# Shaping a minibinder against a RelA/SpoT domain protein

The target is a RelA/SpoT domain-containing protein from *Promicromonospora soli*, and the sequence used here may represent a single domain of it.

Target sequence: MAPPWSRRALSRLGVSMRDGVPPPVNAPTYDAVVLWYDEIATAVNEAVRSCAWRRLLGDRAVEARFTSRAKTVDTLTQKLVRHPAMPLADVQDIAGVRFEAEMTIAEQDLVVDEMVRLFEPCVAAVKDLREDAHSGYRAVHLWLRPPAGRVEVQVRTHVQAHAKGVS

The site combines a helical stretch from Glu39 to Ser50, a helix end and loop from Leu118 to Cys122, a loop from Arg145 to Ala148, and the N-terminus. Much of it is nonpolar, with glutamates at positions 39, 46 and 120. The binder is a 73-residue helical miniprotein that faces this surface mainly with its first and fourth helices.

Starting binder: MERLSPREQSAKVALIRLYAGSPKFVKRMSPADRRRFREFVRAARDYRRHGKPLDFTSGDFEEFMRIVRDAFR

Backbone model:
Amino acid sequence: MAPPWSRRALSRLGVSMRDGVPPPVNAPTYDAVVLWYDEIATAVNEAVRSCAWRRLLGDRAVEARFTSRAKTVDTLTQKLVRHPAMPLADVQDIAGVRFEAEMTIAEQDLVVDEMVRLFEPCVAAVKDLREDAHSGYRAVHLWLRPPAGRVEVQVRTHVQAHAKGVS
Amino acid sequence: MERLSPREQSAKVALIRLYAGSPKFVKRMSPADRRRFREFVRAARDYRRHGKPLDFTSGDFEEFMRIVRDAFR
């Protein structure tokens, strides 16, 4: 899949979103762009869903959840306003994919390693956020930067629910 | 080399789509690699549009990934 717009055209949309005005005729609409990023997220999710996760997680792979989405107009606009110099094409997480399963930390490491192998060479970063006690889950984020556009993949496992509200 | 299962074909098509169609990225390839790359892209398109099964082996897909890795250097 090829981006139907140049970085410059996408940047014009980003500027118009920050300014709260309609995009110029030589820029795409938000609706067209979000459909594009949704296609990217869907393709990444298809690749993730098609892996043999049972080899790594056994029966827990049956309960794995795979979701994909693109940012809403409000959420994307808020991010662009907060980062006034950021071109729209450089936003890492317009397309988002989430892999959720019950995993030990060691199993989560194996899943992350398999995802890095799956998406190499377009893996730009792996962000280990498992020390974040406020989220209710342990997550590792992969930043993918294929030519099609940027994607964030989240590998998540829930913190044990029976813990008495601590950390 | 074995033919890809339907699940494997869907995964490989999805991966090919992530690299397809960027003129800047394609320009980094040698002429021979570019021709071969376009064959993979066409096969992925035919799979999605017409339901035509991939006739690639796992070894063919390894060649696709070599081409892509070389273009990322």
């Amino acid at each position: 899949m090829a981006p139907p717009w140049s970085r410059r055209a996408l940047s014009r949309l980003g500027v118009s979103m920050r300014d709260g005005v309609p995009p110029p005729v030589n820029a795409p609409t938000y609706d067209a762009v979000v459909l594009w990023y949704d296609e990217i997220a869907t393709a990444v999710n298809e690749a993730v869903r098609s892996c043999a996760w049972r080899r790594l997680l056994g029966d827990r792979a049956v309960e794995a959840r795979f979701t994909s989405r693109a940012k809403t107009v409000d959420t994307l606009t808020q991010k662009l306003v907060r980062h006034p110099a950021m071109p729209l094409a450089d936003v890492q997480d317009i397309a988002g994919v989430r892999f959720e399963a019950e995993m030990t930390i060691a199993e989560q490491d194996l899943v992350v390693d398999e995802m890095v192998r799956l998406f190499e060479p377009c893996v730009a970063a792996v962000k280990d956020l498992r020390e974040d006690a406020h989220s209710g889950y342990r997550a590792v984020h992969l930043w993918l930067r294929p030519p099609a556009g940027r994607v964030e993949v989240q590998v998540r496992t829930h913190v044990q629910a029976h813990a008495k509200g601590v950390s | 080399m074995e033919r890809l299962s339907p699940r494997e074909q869907s995964a490989k098509v999805a991966l090919i789509r992530l690299y397809a169609g960027s003129p800047k990225f394609v320009k980094r390839m040698s002429p021979a690699d570019r021709r071969r790359f376009r064959e993979f892209v066409r096969a992925a398109r035919d799979y999605r549009r017409h339901g035509k099964p991939l006739d690639f082996t796992s070894g063919d897909f390894e060649e696709f990934m070599r081409i892509v890795r070389d273009a990322f250097r």

All structures and binding effects described here come from computation, not experiment. Each mutant is made from the incumbent, the best design so far, and compared with it.

## 1. Ala11Trp

Ala11, in the binder's first helix, only grazes the target's Ala47 and Ser50. Replacing it with tryptophan is predicted to be harmful.

The indole lies against target Ala47, Ser50 and Leu118, and binder Ala20 gains a backbone hydrogen bond to target Ala2, but binder Leu15 loses touch with Ala47. The likely trouble is crowding: a large ring between closely approaching helices can gain contacts while unseating its neighbour.

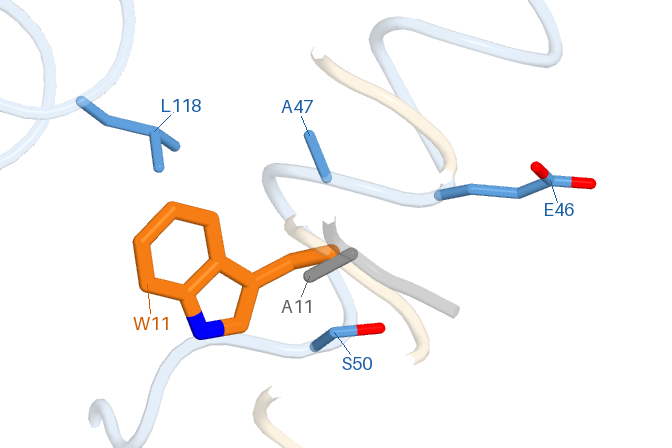
Ala11Trp beside target Glu46, Ala47, Ser50 and Leu118, with the old side chain in gray, the new one in orange and target residues in blue. Dashes in these pictures mark polar contacts in a single prediction; the description keeps to bonds found in a majority of the models.

## 2. Arg7Gln

Near the start of the same helix, binder Arg7 rests on target Ser50 and hydrogen-bonds to the backbone of Arg49. Glutamine here is predicted to be harmless, with no real change either way, so the incumbent stands.

Gln7 keeps the Ser50 contact and bonds instead to the backbone of target Ser50 and Cys51. A neutral polar side chain apparently serves this edge as well as a charged one.

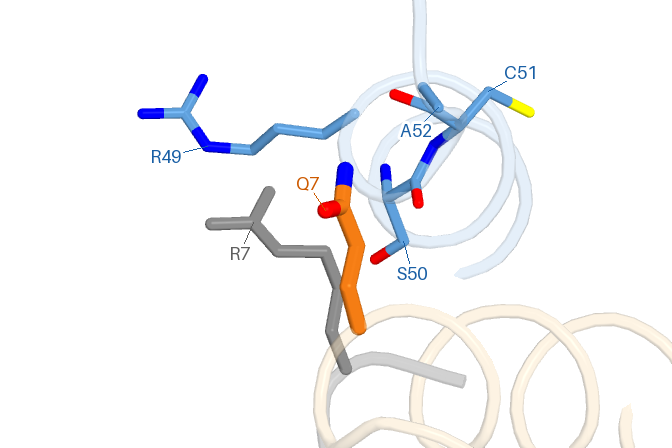
Arg7Gln with target Arg49, Ser50, Cys51 and Ala52.

## 3. Ala14Val

Binder Ala14 sits against Glu46 and Ala47 of the target helix. The valine substitution is predicted to be harmful.

Val14 additionally reaches target Ala43, and binder Tyr19 gains a hydrogen bond to the backbone of target Cys122, yet Leu15 again comes away from Ala47. Valine is bulkier than alanine and less comfortable in a helix, and either property could disturb this close fit.

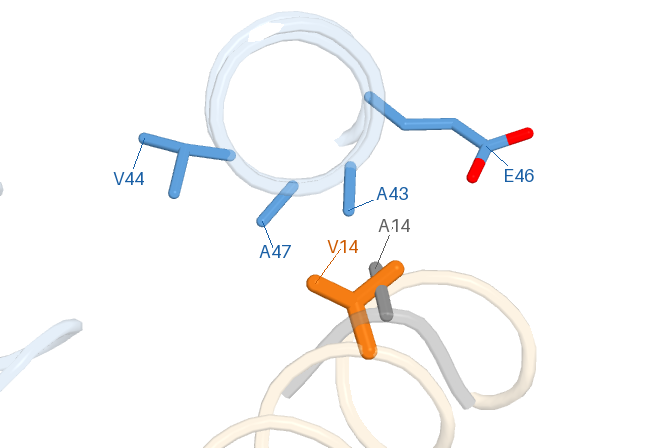
Ala14Val with target Ala43, Val44, Glu46 and Ala47.

## 4. Phe25His

Phe25, in the binder's second helix, leans on target Pro147. Histidine in its place is predicted to be harmful.

His25 finds no stable partner on the target. Binder Ser22 and Met65 pick up contacts with target Pro147 and Pro121, respectively, but binder Leu18 loses its backbone hydrogen bond to target Ala148. A polar ring is probably a poor substitute for a hydrophobic group beside this loop.

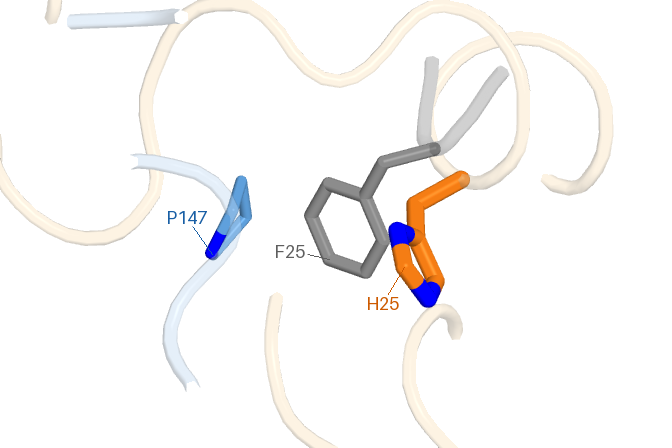
Phe25His with target Pro147.

## 5. Phe25Tyr + Arg69Ala

This mutant changes Phe25, the partner of target Pro147, together with Arg69 in the binder's fourth helix, which forms a salt bridge with target Glu120 and lies against Pro121. The pair is predicted to be very harmful.

Tyr25 still meets Pro147, whereas Ala69 makes no lasting contact. Losing the long, charged side chain is a plausible cause, but neither substitution is tested alone, and the added hydroxyl may also carry a cost.

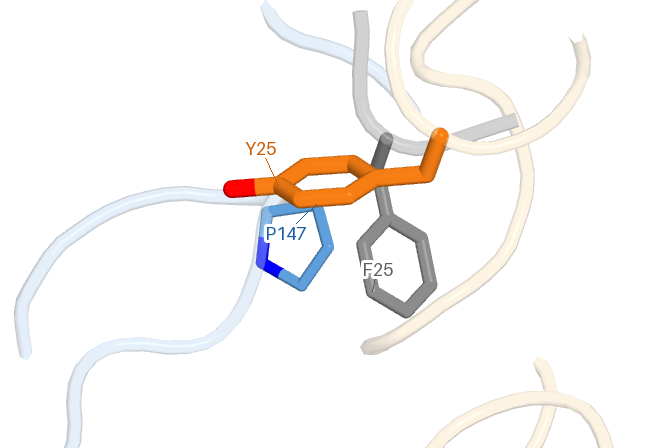
The Phe25Tyr substitution with target Pro147.

## 6. Ser22Thr

Ser22, in the loop after the binder's first helix, brushes target Ala2 and Pro147. Adding a methyl group to make threonine is predicted to be harmful.

Thr22 settles against target Pro3 and binder Leu18 gains Ala43, while binder Ala14 loses Ala47 and Tyr19 loses Pro147. These scattered changes suggest that branching in the loop shifts the seating of the whole helix.

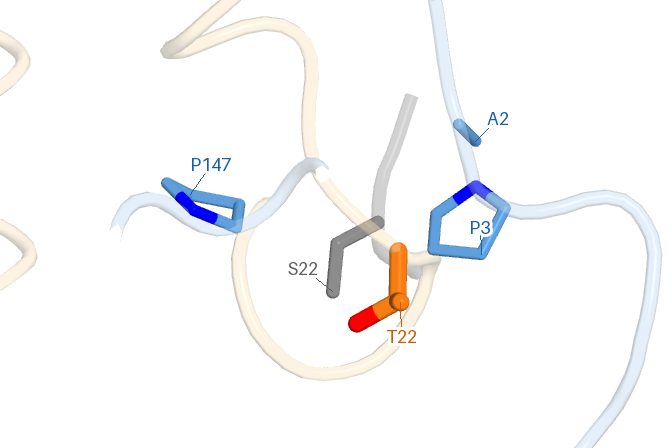
Ser22Thr with target Ala2, Pro3 and Pro147.

## 7. Tyr19Phe

At the end of the binder's first helix, Tyr19 touches target Pro121 and Pro147. Removing its hydroxyl is predicted to be harmful.

The contacts do not explain this: Phe19 retains both prolines and adds Cys122, and binder Leu18 gains target Ala43. The hydroxyl may offer a polar interaction with the nearby backbone, like the one seen in the Ala14Val mutant, but that is conjecture.

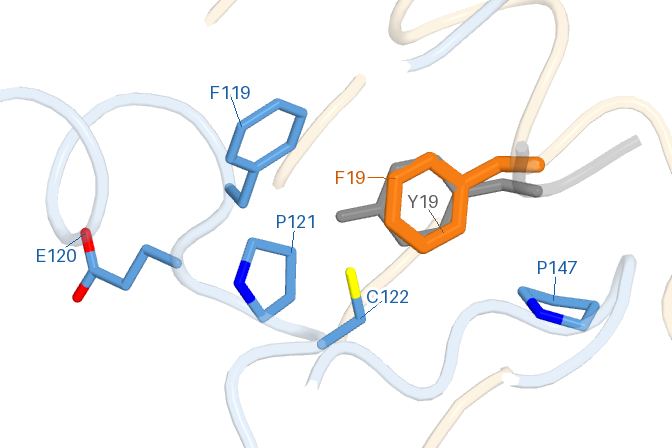
Tyr19Phe with target Phe119, Glu120, Pro121, Cys122 and Pro147.

## 8. Arg69Lys

Binder Arg69, which pairs with target Glu120 and contacts Pro121, now becomes lysine. This exchange is predicted to be harmless but no improvement, and arginine stays.

Lys69 lies along both target residues without forming the salt bridge. That particular bond therefore seems dispensable, at least when a long, positive side chain remains.

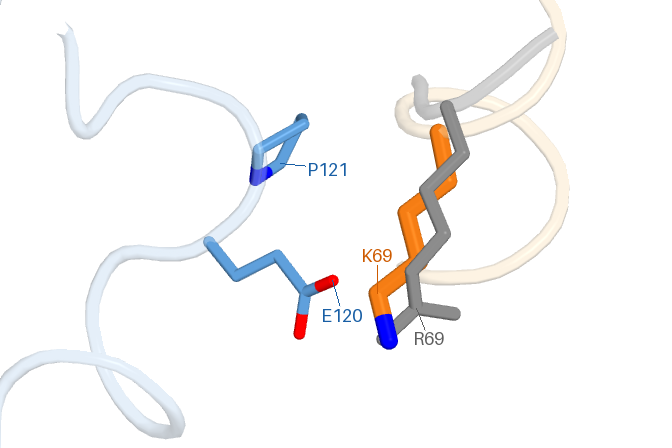
Arg69Lys with target Glu120 and Pro121.

## 9. Ala20Arg

Ala20, in the binder's loop, lightly touches Met1 and Ala2 at the target's N-terminus. Arginine here is predicted to be severely harmful.

Arg20 lies against Met1, and binder Arg17 loses its own packing with that residue. The newcomer may displace Arg17 while placing another positive charge close to it, although the small change in contacts hardly accounts for so large a penalty.

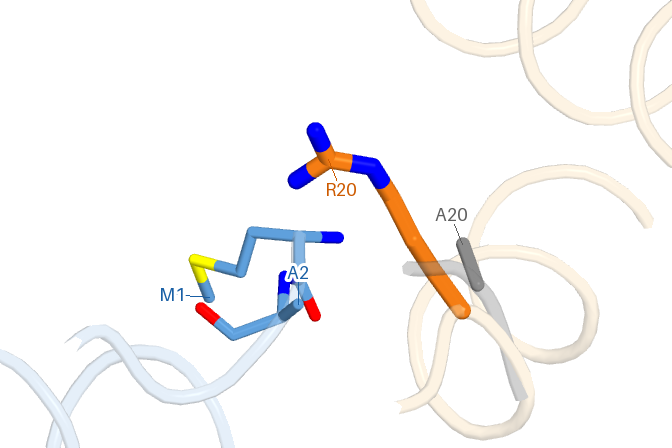
Ala20Arg with target Met1 and Ala2.

## 10. Phe72Glu

Phe72, in the binder's fourth helix, covers target Pro121, Cys122 and Pro147. The glutamate mutant is predicted to be very harmful.

Only a glancing contact with Pro121 survives. A carboxylate is costly to strip of water, and this nonpolar patch probably offers nothing in return for it or for the lost ring.

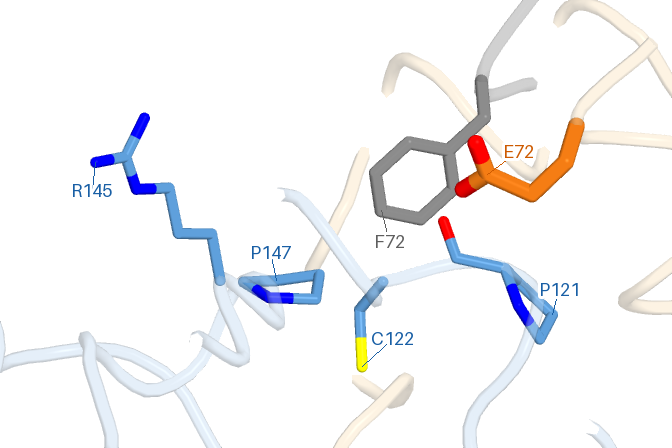
Phe72Glu with target Pro121, Cys122, Arg145 and Pro147.

## 11. Tyr19Leu

Here leucine replaces binder Tyr19, the ring that meets target Pro121 and Pro147. The change is predicted to be extremely harmful.

The binder no longer adopts a reliably modelled position, so its new contacts cannot be read. Taken with Tyr19Phe, this suggests that hydrophobicity alone is insufficient: the flat ring seems to matter greatly, and the hydroxyl adds something further.

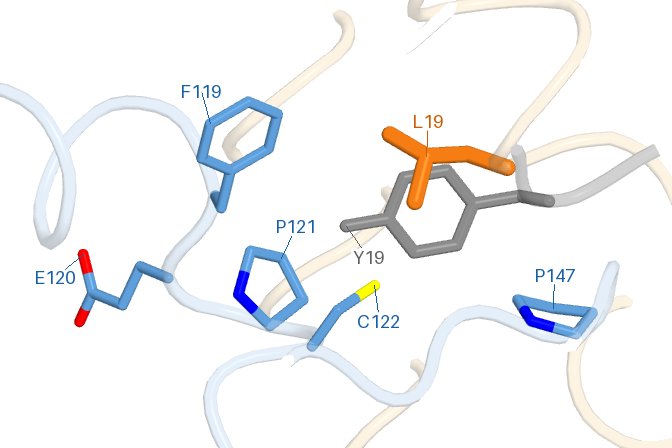
Tyr19Leu with target Phe119, Glu120, Pro121, Cys122 and Pro147.

## 12. Leu15Lys

Leu15, in the binder's first helix, nestles among target Ala47, Leu118 and Phe119. Putting lysine there is predicted to be strongly harmful.

Lys15 keeps contact with Leu118 and hydrogen-bonds to its backbone, but abandons Ala47 and Phe119. The new bond presumably cannot pay for vacating a hydrophobic hollow and bringing a charge to it.

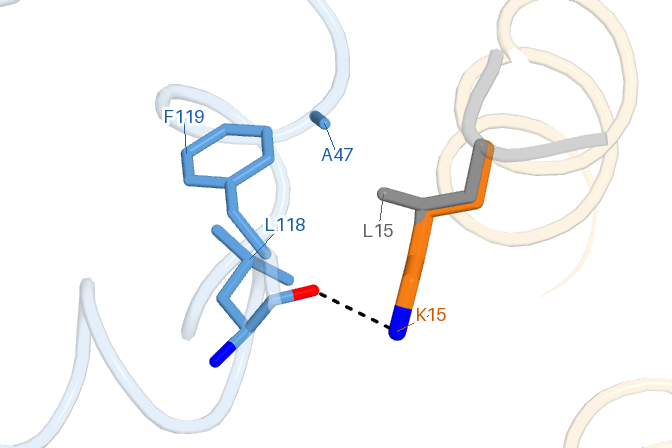
Leu15Lys with target Ala47, Leu118 and Phe119.

## 13. Phe25Leu

Binder Phe25, resting on target Pro147, is changed to leucine. The substitution is predicted to be harmless, roughly matching the incumbent, which remains the starting design.

Leu25 only skims Pro147; binder Ser22 moves onto that proline, and binder Ala14 loses target Ala47. Since leucine is tolerated and histidine is not, nonpolar character seems more important here than an aromatic ring.

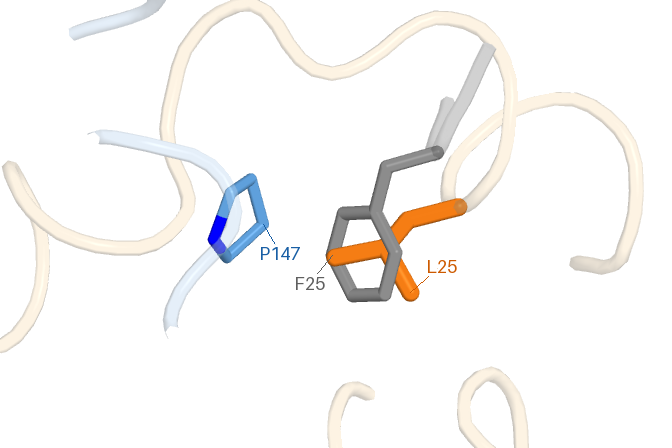
Phe25Leu with target Pro147.

## 14. Ser10Arg + Phe72Tyr

Ser10, in the binder's first helix, grazes target Ser50, while Phe72 covers target Pro121, Cys122 and Pro147. Together the substitutions are predicted to be helpful, and this mutant becomes the incumbent.

Tyr72 keeps Pro121 and Cys122, gives up Pro147, and hydrogen-bonds to the backbone of target Arg145. Binder Met65 also gains target Pro121, while Arg10 has no persistent partner. A ring that both covers the patch and reaches a backbone group is an attractive explanation, but the credit cannot be divided between the substitutions.

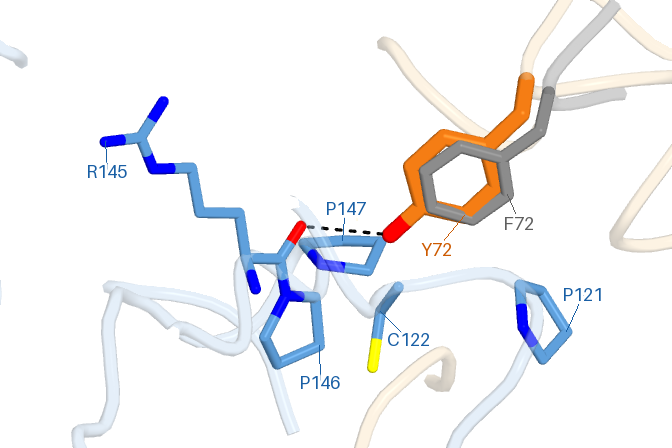
The Phe72Tyr substitution with target Pro121, Cys122, Arg145, Pro146 and Pro147.

## 15. Tyr19Asn + Arg69Thr

In the new incumbent, binder Tyr19 contacts target Cys122 and Pro147, and binder Arg69 still engages Glu120 and Pro121. Shortening both is predicted to be very harmful.

Asn19 and Thr69 retain only faint contacts, and the salt bridge disappears. Binder Leu18 trades target Phe119 for Ala43, Met65 leaves Pro121, and Tyr72 regains Pro147. The damage fits the earlier sensitivity of position 19, though either substitution could contribute.

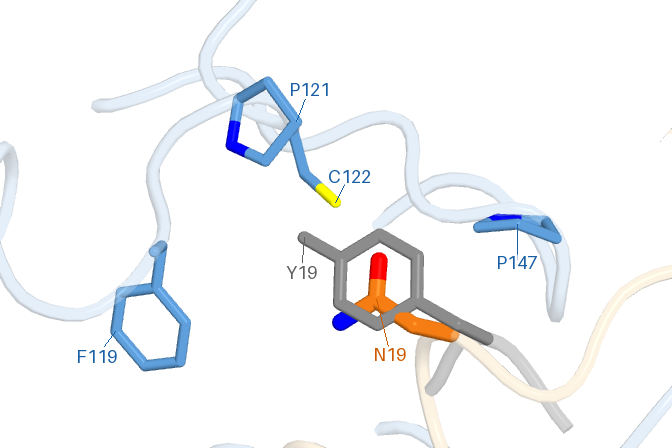
The Tyr19Asn substitution with target Phe119, Pro121, Cys122 and Pro147.

## 16. Ala11Gly

Binder Ala11 makes only slight contact with target Ala47 and Ser50. Removing its methyl group is predicted to be helpful, and the glycine is carried forward.

Gly11 lightly touches the same residues and also Glu46, too small a change to explain the gain. Glycine usually destabilizes a helix, but here it may let the helices sit closer, consistent with the penalty for tryptophan.

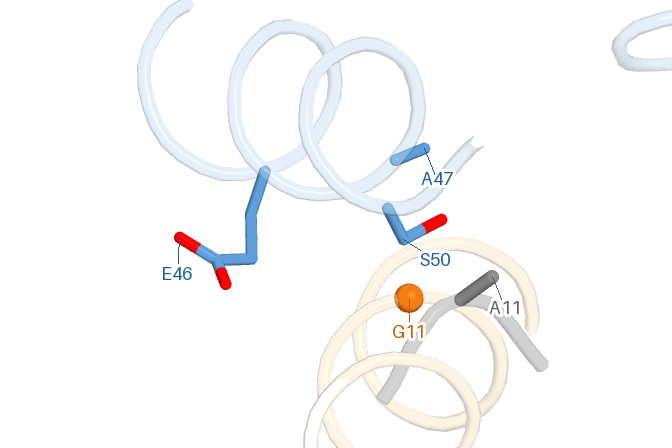
Ala11Gly with target Glu46, Ala47 and Ser50.

## The resulting design

The best design is Ser10Arg + Ala11Gly + Phe72Tyr. It is predicted to be a large improvement on the start, and its interface is modelled with confidence.

Final binder: MERLSPREQRGKVALIRLYAGSPKFVKRMSPADRRRFREFVRAARDYRRHGKPLDFTSGDFEEFMRIVRDAYR

Binder Arg10 now forms a salt bridge with target Glu46, and binder Ala20 makes a backbone hydrogen bond to target Met1. Binder Arg7 and Arg69 keep their contacts with target Ser50 and Pro121, but no longer show their original hydrogen bond and salt bridge.

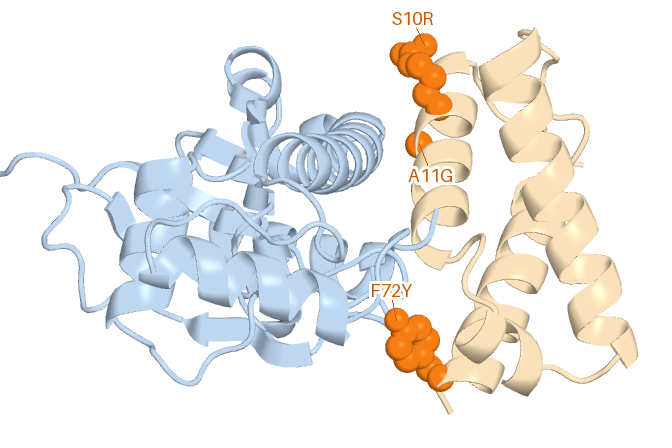
The final complex, with the target in pale blue, the binder in pale orange and the side chains that differ from the start as orange spheres.

## What this target wants

The predictions favor small residues facing the target helix around Ala47: glycine at binder position 11 and alanine at 14. Beside them, Leu15 fills the hollow by target Leu118 and Phe119. Binder Leu18, never varied, contacts target Val44, Phe119 and Pro146 and bonds to the backbone of Ala148.

Against the target's Pro121 and Pro147 loops, the predictions favor tyrosine at binder position 19, an aromatic ring at 72 (tyrosine in the best design), and phenylalanine or leucine at 25. Polar side chains suit the rim, with arginine or glutamine at 7, arginine or lysine at 69, and Arg10 and Arg17 facing target Glu46 and Glu39.

The changes to avoid, as modelled, are charge at binder positions 15 and 72, histidine at 25, loss of the tyrosine at 19, and extra bulk at 11, 14, 20 and 22, where a new contact tends to come at a neighbour's expense.